Q: The target is the sulfurtransferase TusA from Pseudomonadota, and the binder is a nanobody. Residues are numbered sequentially along each chain.
Target sequence: MEAKQTLDARGLNCPLPILRTKKSLISLQSGETLKVISTDPGSLKDMSSFCSQTGNELLSSQQQGKDFEFVIRKA
Starting nanobody, the first incumbent: QVQLQESGGGLVQAGGSLRLSCTASGRTDSLNFMGWFRQAPGKEREFVATVLLYGGFTDYADSVKGRFTISRDNAKNTVYLQMNSLKPEDTAVYYCAASTGESWRSASDYDYWGQGTQVTVSS

Computed backbone of the complex, before any changes:
């Protein structure tokens, strides 16, 4: 999936990946997508909760090795 | 901007409980953290507790862990501080604070402040 923007949040611990995701989404227009890469295992739950609470759509959630990759569509 | 209004302070005997409330109004969509600081006479303002307004993260000063609980009601733009097992050393003016940033432990991390509410714990 091609994303308009990629946020590299590897090495950041809770709550920083979520804070940076919110910040990155501010610069996007509705319908555009953000890819987020994290190494924090808590990101799986945190990203789902963030999207549900903010109305943004979590299009995919995948793990590749120690990396967790998310694709989010801005509402 | 953002206005913060605290309530719930008062006088309580040691071992007792008190619940503080802080309601945010204005342009609250940019806020990340809301929390509490306290300042006793002759001391610096110190961190007590904070909550991230999305995603469920909370943090506490070591001196209050296990006794204080921060919670939020997003529909009301309100955070609460439940203070149990109060001690005389908890006596202070308690300030609500709100942050638009990524750090939460220092007073300088917070952009907006309430007027403060007095909590007095008698022995």
């Amino acid at each position: 999936m091609e994303a308009k923007q990629t946020l590299d949040a590897r090495g950041l611990n809770c709550p920083l990946p979520i804070l940076r995701t919110k910040k990155s989404l501010i610069s996007l227009q509705s319908g555009e997508t953000l890819k987020v890469i994290s190494t924090d295992p808590g990101s799986l739950k945190d990203m789902s909760s963030f999207c549900s609470q903010t109305g943004n759509e979590l299009l995919s959630s995948q793990q590749q090795g120690k990396d967790f990759e998310f694709v989010i569509r801005k509402a | 901007q953002v206005q913060l209004q605290e309530s719930g302070g008062g006088l309580v005997q040691a071992g007792g409980s008190l619940r503080l409330s802080c309601t945010a109004s204005g342009r609250t969509d940019s806020l990340n953290f809301m929390g509490w600081f306290r300042q006793a006479p002759g001391k610096e303002r110190e961190f007590v507790a904070t909550v991230l307004l999305y995603g469920g993260f909370t943090d506490y000063a070591d001196s209050v862990k296990g006794r204080f609980t921060i919670s939020r009601d997003n529909a009301k733009n309100t955070v609460y501080l439940q203070m149990n097992s109060l001690k005389p050393e908890d006596t202070a003016v308690y300030y609500c604070a709100a942050s638009t940033g990524e750090s939460w432990r220092s007073a300088s991390d917070y952009d907006y402040w309430g007027q403060g509410t007095q909590v007095t714990v008698s022995s």
All structures here are computed, and every outcome is a predicted change in binding, not a measured one. The first step makes two replacements, N32G in CDR1 and L52I in CDR2. Would the N32G/L52I variant bind the target less well than the incumbent?

A: Yes, less well, by prediction, so the incumbent stays. N32 lies against the target's L19 and hydrogen-bonds to its K22; G32 has no side chain to do either and only grazes L19. I52 keeps the L19 contact of L52 and adds P15 and I18. The loss at 32 may outweigh that gain, but the pair was not separated.

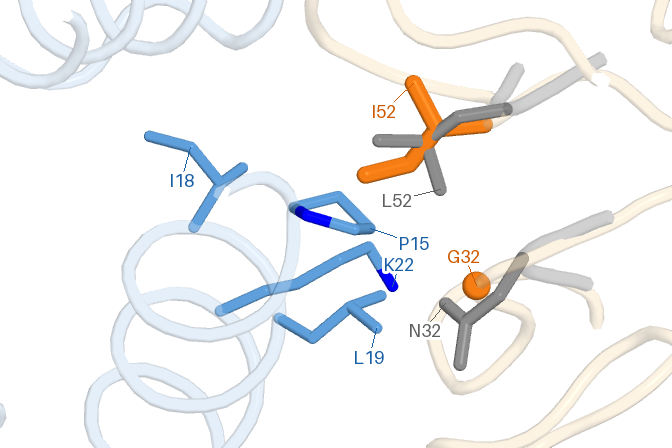
N32G/L52I near target residues P15, I18, L19 and K22, with the old side chains gray, the new ones orange and the target blue. Here and below, any dashes link polar atoms that lie close in one sampled model; the text counts only contacts that most of the models share.

Q: The next step is Y54R/F57I, both in CDR2. Does it strengthen or weaken the complex with the target?

A: It weakens it, and by a large margin in the prediction. The incumbent's Y54 covers the target's I18, K22 and F50, while F57 sits against C14 and P15. The model cannot place either new side chain reliably, so there are no new contacts to read. One plausible reason is that R54 brings positive charge close to K22 and gives up an aromatic ring. I57's share is unknown.

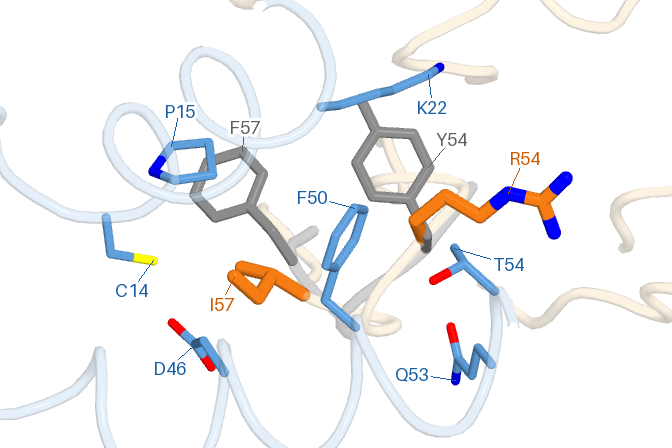
Y54R/F57I near target residues C14, P15, K22, D46, F50, Q53 and T54.

Q: Now Y54V/G55R, two neighbors in CDR2. Could you give me your verdict: a help, a hindrance, or neither for binding the target?

A: A hindrance, according to the prediction; the incumbent is unchanged. V54 still touches F50 but loses Y54's contacts with I18 and K22, probably because it is much smaller. G55 offers a backbone hydrogen bond to Q53, which disappears, while R55 forms a salt bridge with the target's D46. That new charge pairing does not rescue the double variant.

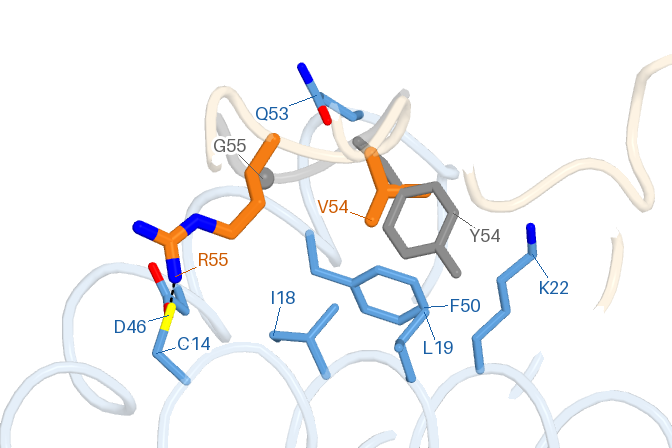
Y54V/G55R near target residues C14, I18, L19, K22, D46, F50 and Q53.

Q: What about G55R alone, with Y54 left in place? Would that variant bind the target less well than the incumbent?

A: Yes, far less well, the model predicts. The modelled position of R55 is not trustworthy, so the salt bridge to D46 can't be counted on here. Going from no side chain to a very long one may simply be too much bulk beside Y54. The incumbent keeps G55.

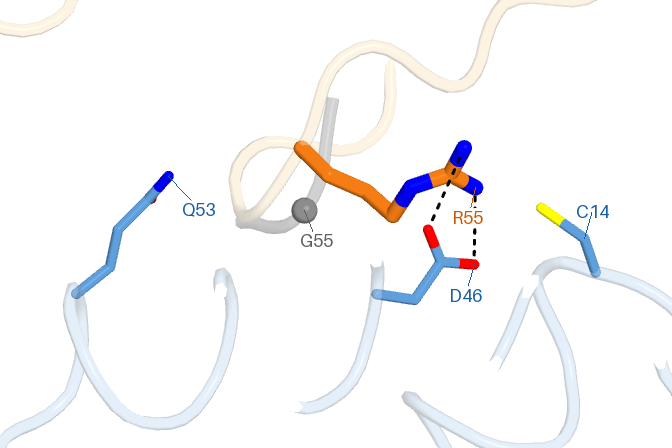
G55R near target residues C14, D46 and Q53.

Q: The next replacement is A107V in CDR3. Does it strengthen or weaken the complex with the target?

A: Neither, as far as the prediction shows. Residue 107 has no lasting contact with the target as A or as V, so a slightly larger nonpolar side chain has little to act on. The incumbent stays.

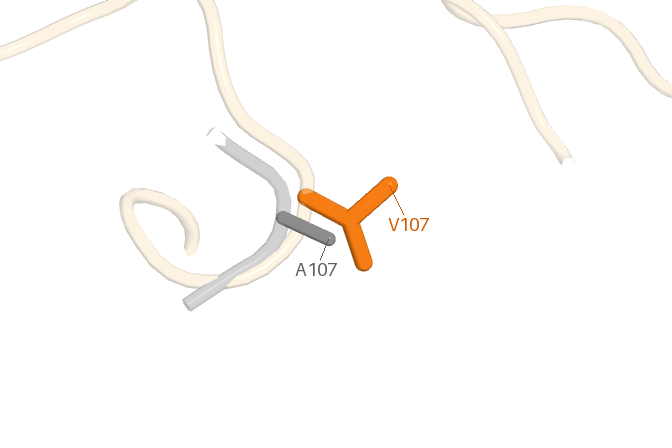
A107V, with no target residue close enough to be drawn.

Q: Another CDR3 position, then: E102I. A help, a hindrance, or neither for binding the target?

A: A hindrance, in the prediction. E102 rests against the target's L19 and R20 and forms a salt bridge with R20. I102 keeps only L19. A nonpolar side chain cannot pair with R20's charge, though whether that loss is what costs binding is unclear from this step alone.

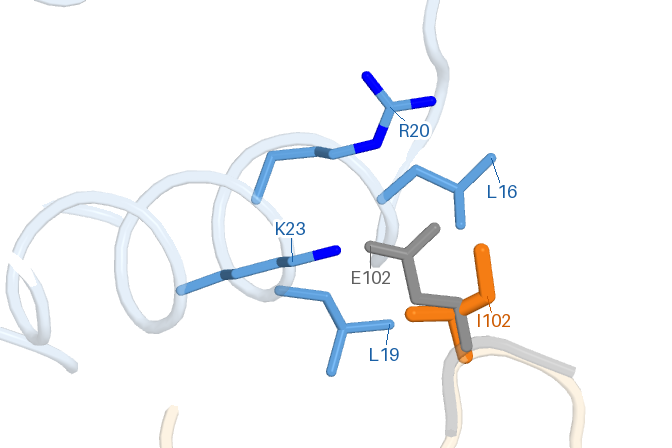
E102I near target residues L16, L19, R20 and K23.

Q: E102G removes that side chain altogether. Would it bind the target less well than the incumbent?

A: No, about as well, by prediction, which is not enough to replace the incumbent. G102 just grazes L19, the salt bridge with R20 is gone, and L52 loses its contact with L19 too. The contacts don't explain why so little changes. They do suggest that losing the salt bridge is not, by itself, what hurts I102.

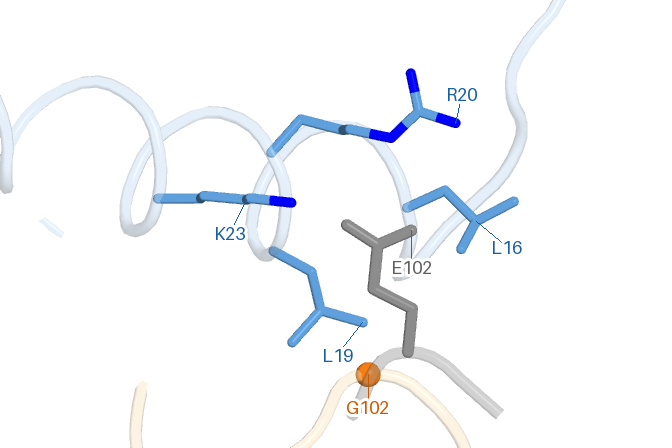
E102G near target residues L16, L19, R20 and K23.

Q: The next step pairs N32F in CDR1 with G55A in CDR2. Does N32F/G55A strengthen or weaken the complex with the target?

A: It weakens it, the model predicts, so neither replacement is kept. F32 touches more of the target, namely L19, K22, K23 and I26, but cannot make N32's hydrogen bond to K22. A55 only brushes I18, and the backbone bond from 55 to Q53 is lost. Y54 shifts as well, leaving I18 and K22 for Q53 and T54. The fault can't be assigned to either replacement.

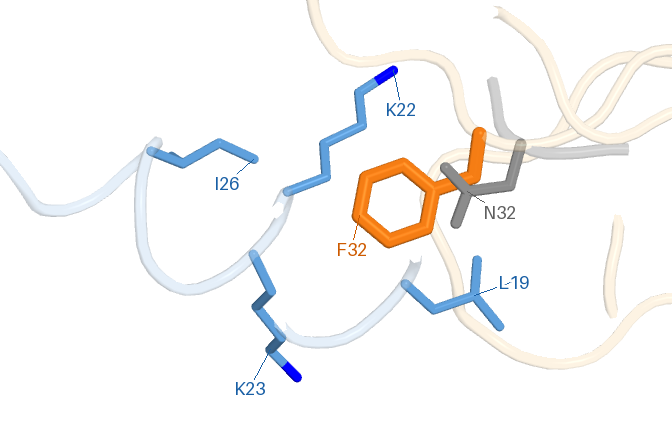
The N32F part of N32F/G55A, near target residues L19, K22, K23 and I26.

Q: Back to 102, now with the charge reversed: E102K. What is your verdict: a help, a hindrance, or neither?

A: A hindrance, by prediction. In the incumbent, E102's negative charge faces R20. K102 would put a positive charge near R20 and K23, and repulsion is a likely cost. The model settles on no dependable position for K102, and the incumbent keeps E102.

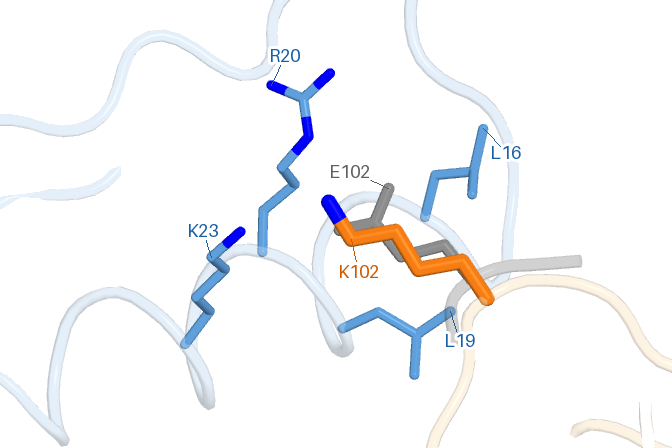
E102K near target residues L16, L19, R20 and K23.

Q: Position 55 again, with a small side chain this time. Would the G55T variant bind the target less well than the incumbent?

A: No, it is predicted to bind better, and T55 joins the incumbent. The backbone bond from 55 to Q53 goes, but T55 now touches the target's I18 and D46. Y54 gains a hydrogen bond to K22, a backbone one to S49 and contact with T54, while losing I18. L31's backbone bond to K22 and L52's contact with L19 are also lost. A likely reason for the net gain is that T is big enough to reach the target yet still compact.

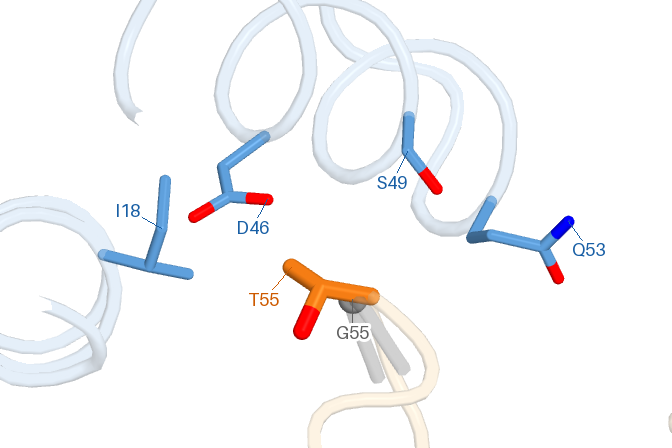
G55T near target residues I18, D46, S49 and Q53.

Q: On that new incumbent, does T100S in CDR3 strengthen or weaken the complex with the target?

A: Neither, in the prediction. Both T100 and S100 stay clear of any steady contact with the target, and the two side chains are alike in polarity. The incumbent keeps T100.

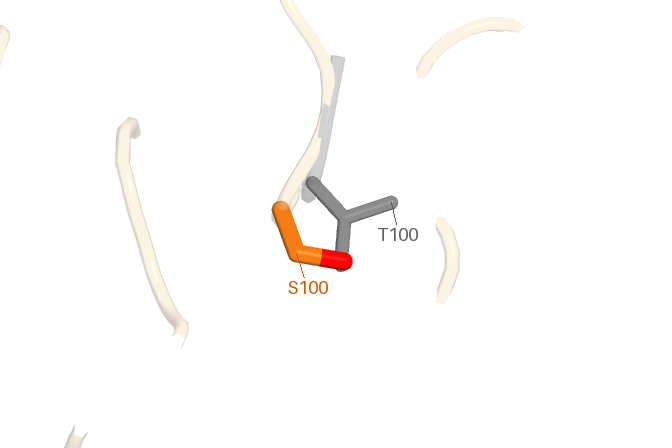
T100S, with no target residue close enough to be drawn.

Q: And D29E in CDR1: a help, a hindrance, or neither for binding the target?

A: Neither, really, by prediction. D29 has only a marginal contact with the target's K22, and so does E29. The negative charge is retained and the extra length wins nothing visible. D29 stays.

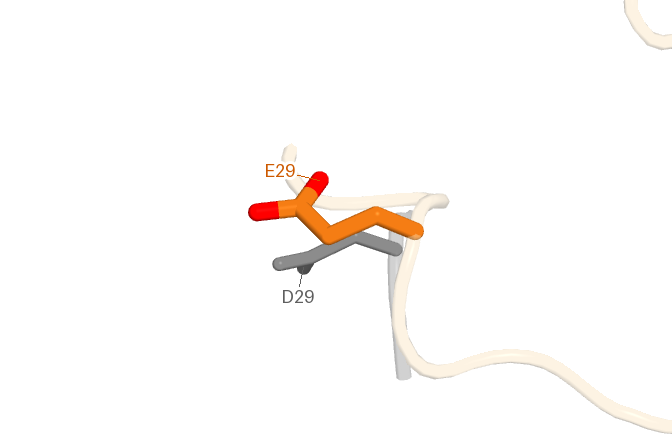
D29E, with no target residue close enough to be drawn.

Q: Next is W104N in CDR3. Would it bind the target less well than the incumbent?

A: Yes, less well, the model predicts. W104 lies against the target's P15, while the smaller, polar N104 holds no steady contact. E102 gains a contact with R20, which evidently doesn't compensate. Losing a large aromatic surface at P15 is the likely cost, and W104 remains.

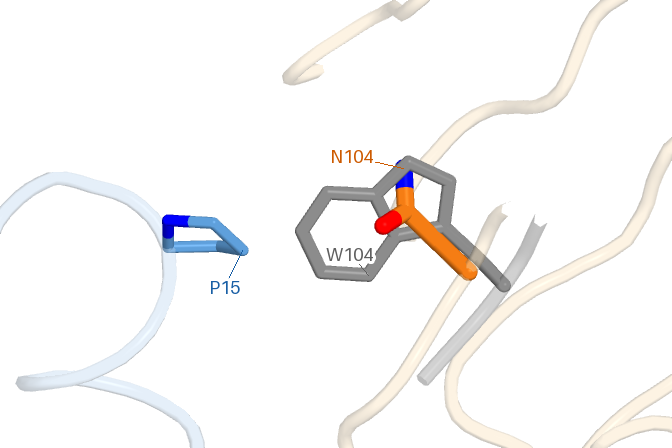
W104N near target residue P15.

Q: Position 52 returns with an aromatic side chain. Does L52F strengthen or weaken the complex with the target?

A: It strengthens it, in the prediction, and F52 enters the incumbent. L52 touches only P15 in the current model; F52 reaches P15, I18 and L19, probably because its larger ring covers more of this nonpolar patch. Around it, F33 gains P15, and the backbones of L31 and L53 form hydrogen bonds to K22 and Q53.

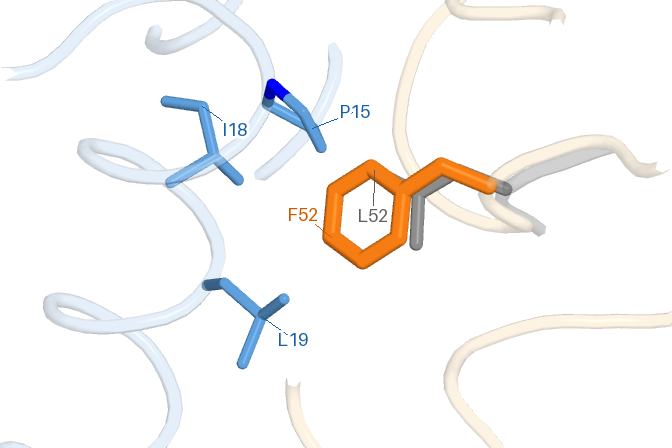
L52F near target residues P15, I18 and L19.

Q: With F52 in place, consider D29W in CDR1. A help, a hindrance, or neither?

A: Neither, by prediction. The link to K22 comes from the backbone of residue 29, and it persists with W29, which fits a side chain that matters little here. E102 gains contact with R20 and Y54 loses Q53. The incumbent keeps D29.

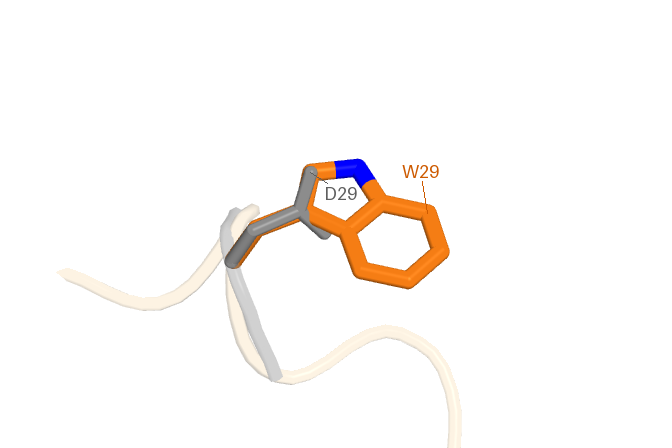
D29W, with no target residue close enough to be drawn.

Q: The next step is L53I/T55I in CDR2. Would that variant bind the target less well than the incumbent?

A: No, about as well, the prediction says, so the incumbent stands. I55 keeps T55's contacts with I18 and D46 and adds P15. Against that, I53 loses the backbone bond to Q53, F33 loses P15, Y54 loses Q53, and E102 loses its salt bridge with K23. Gains and losses may roughly cancel, but the two replacements were not tested apart.

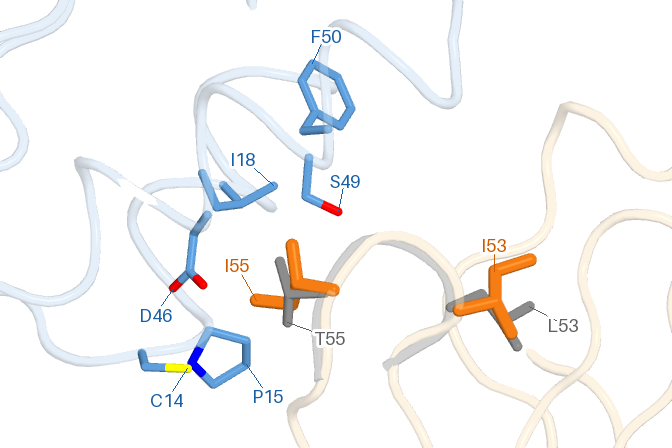
L53I/T55I near target residues C14, P15, I18, D46, S49 and F50.

Q: Now S30F in CDR1 together with Y54K in CDR2. Does S30F/Y54K strengthen or weaken the complex with the target?

A: It weakens it severely, by prediction. S30 has only a slight contact with K22, whereas Y54 touches K22, F50, Q53 and T54, hydrogen-bonds to K22 and makes a backbone bond to S49. Neither F30 nor K54 is placed reliably. K54 would set like charge near K22 and lose the ring, a plausible cause, though F30 may contribute.

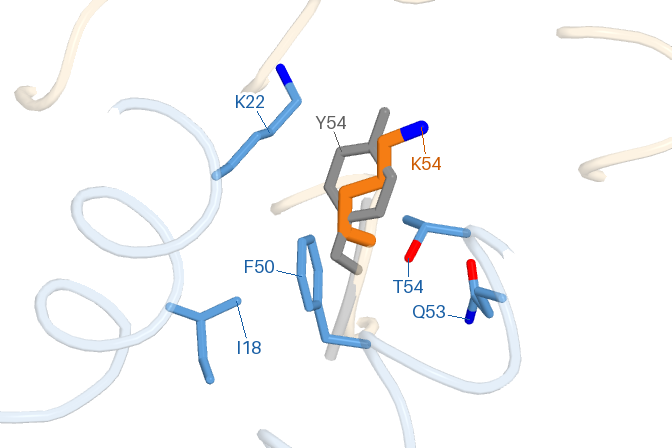
The Y54K part of S30F/Y54K, near target residues I18, K22, F50, Q53 and T54.

Q: F33L in CDR1 comes with E102M in CDR3. What is your verdict on F33L/E102M: a help, a hindrance, or neither?

A: A hindrance, and a large one in the prediction. F33 sits against P15 and L19; L33 holds neither. M102 still touches L19, R20 and K23, but being uncharged it cannot keep E102's salt bridges with R20 and K23. F52 also loses I18, and L53 its backbone bond to Q53. Which replacement does more harm is not resolved.

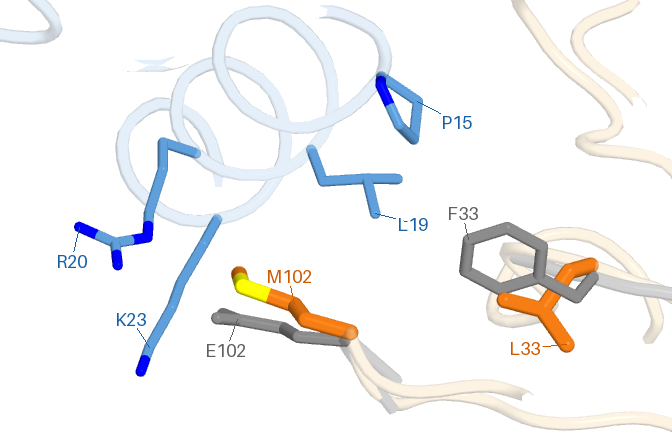
F33L/E102M near target residues P15, L19, R20 and K23.

Q: F52Y in CDR2 is joined by T100S in CDR3. Would the F52Y/T100S variant bind the target less well than the incumbent?

A: No, it is predicted to bind better, and both replacements are carried forward. Y52 keeps F52's contacts with P15, I18 and L19, and its side chain adds a hydrogen bond to the backbone of L19. S100 still has no steady contact, and T100S alone changed little on an earlier incumbent. That points to Y52's added hydroxyl, without proving it.

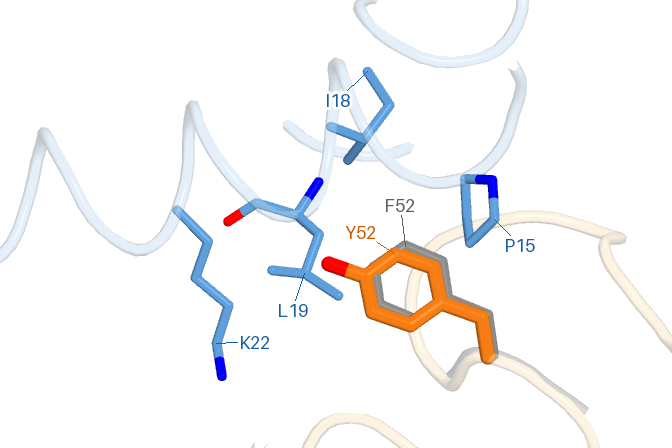
The F52Y part of F52Y/T100S, near target residues P15, I18, L19 and K22.

Q: Which design is best overall, then?

A: This last one, with L52Y, G55T and T100S relative to the start. It is predicted to bind far better than the starting nanobody, and its modelled interface is confident.
Final nanobody: QVQLQESGGGLVQAGGSLRLSCTASGRTDSLNFMGWFRQAPGKEREFVATVYLYTGFTDYADSVKGRFTISRDNAKNTVYLQMNSLKPEDTAVYYCAASSGESWRSASDYDYWGQGTQVTVSS

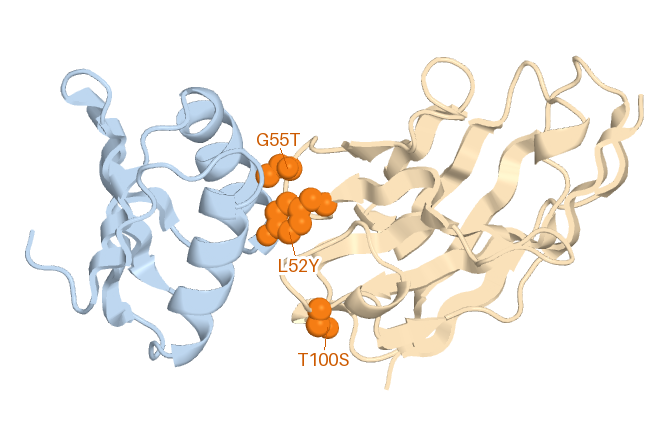
The whole final complex, with the target pale blue, the binder pale orange and the side chains that differ from the start as orange spheres.

Q: What does this target want from a binder?

A: The predictions favor aromatic side chains over its nonpolar patch of P15, I18 and L19. Position 52 carries much of this, best as Y, which adds a polar link to L19's backbone. W104 belongs against P15. F33 and F57 look worth keeping, though each was changed only alongside another residue.

Y54 also looks important beside K22 and F50: R, V and K there all came with losses, always in company. Position 55 favors a compact side chain such as T, while R alone is strongly disfavored. N32 suits L19 and K22, with the same caveat about paired changes.

At 102, near R20 and K23, E is a sound choice and K or I is best avoided, yet G's near-neutral result warns against crediting the salt bridge too heavily. Positions 29, 100 and 107 tolerate the replacements tried, so they promise little gain.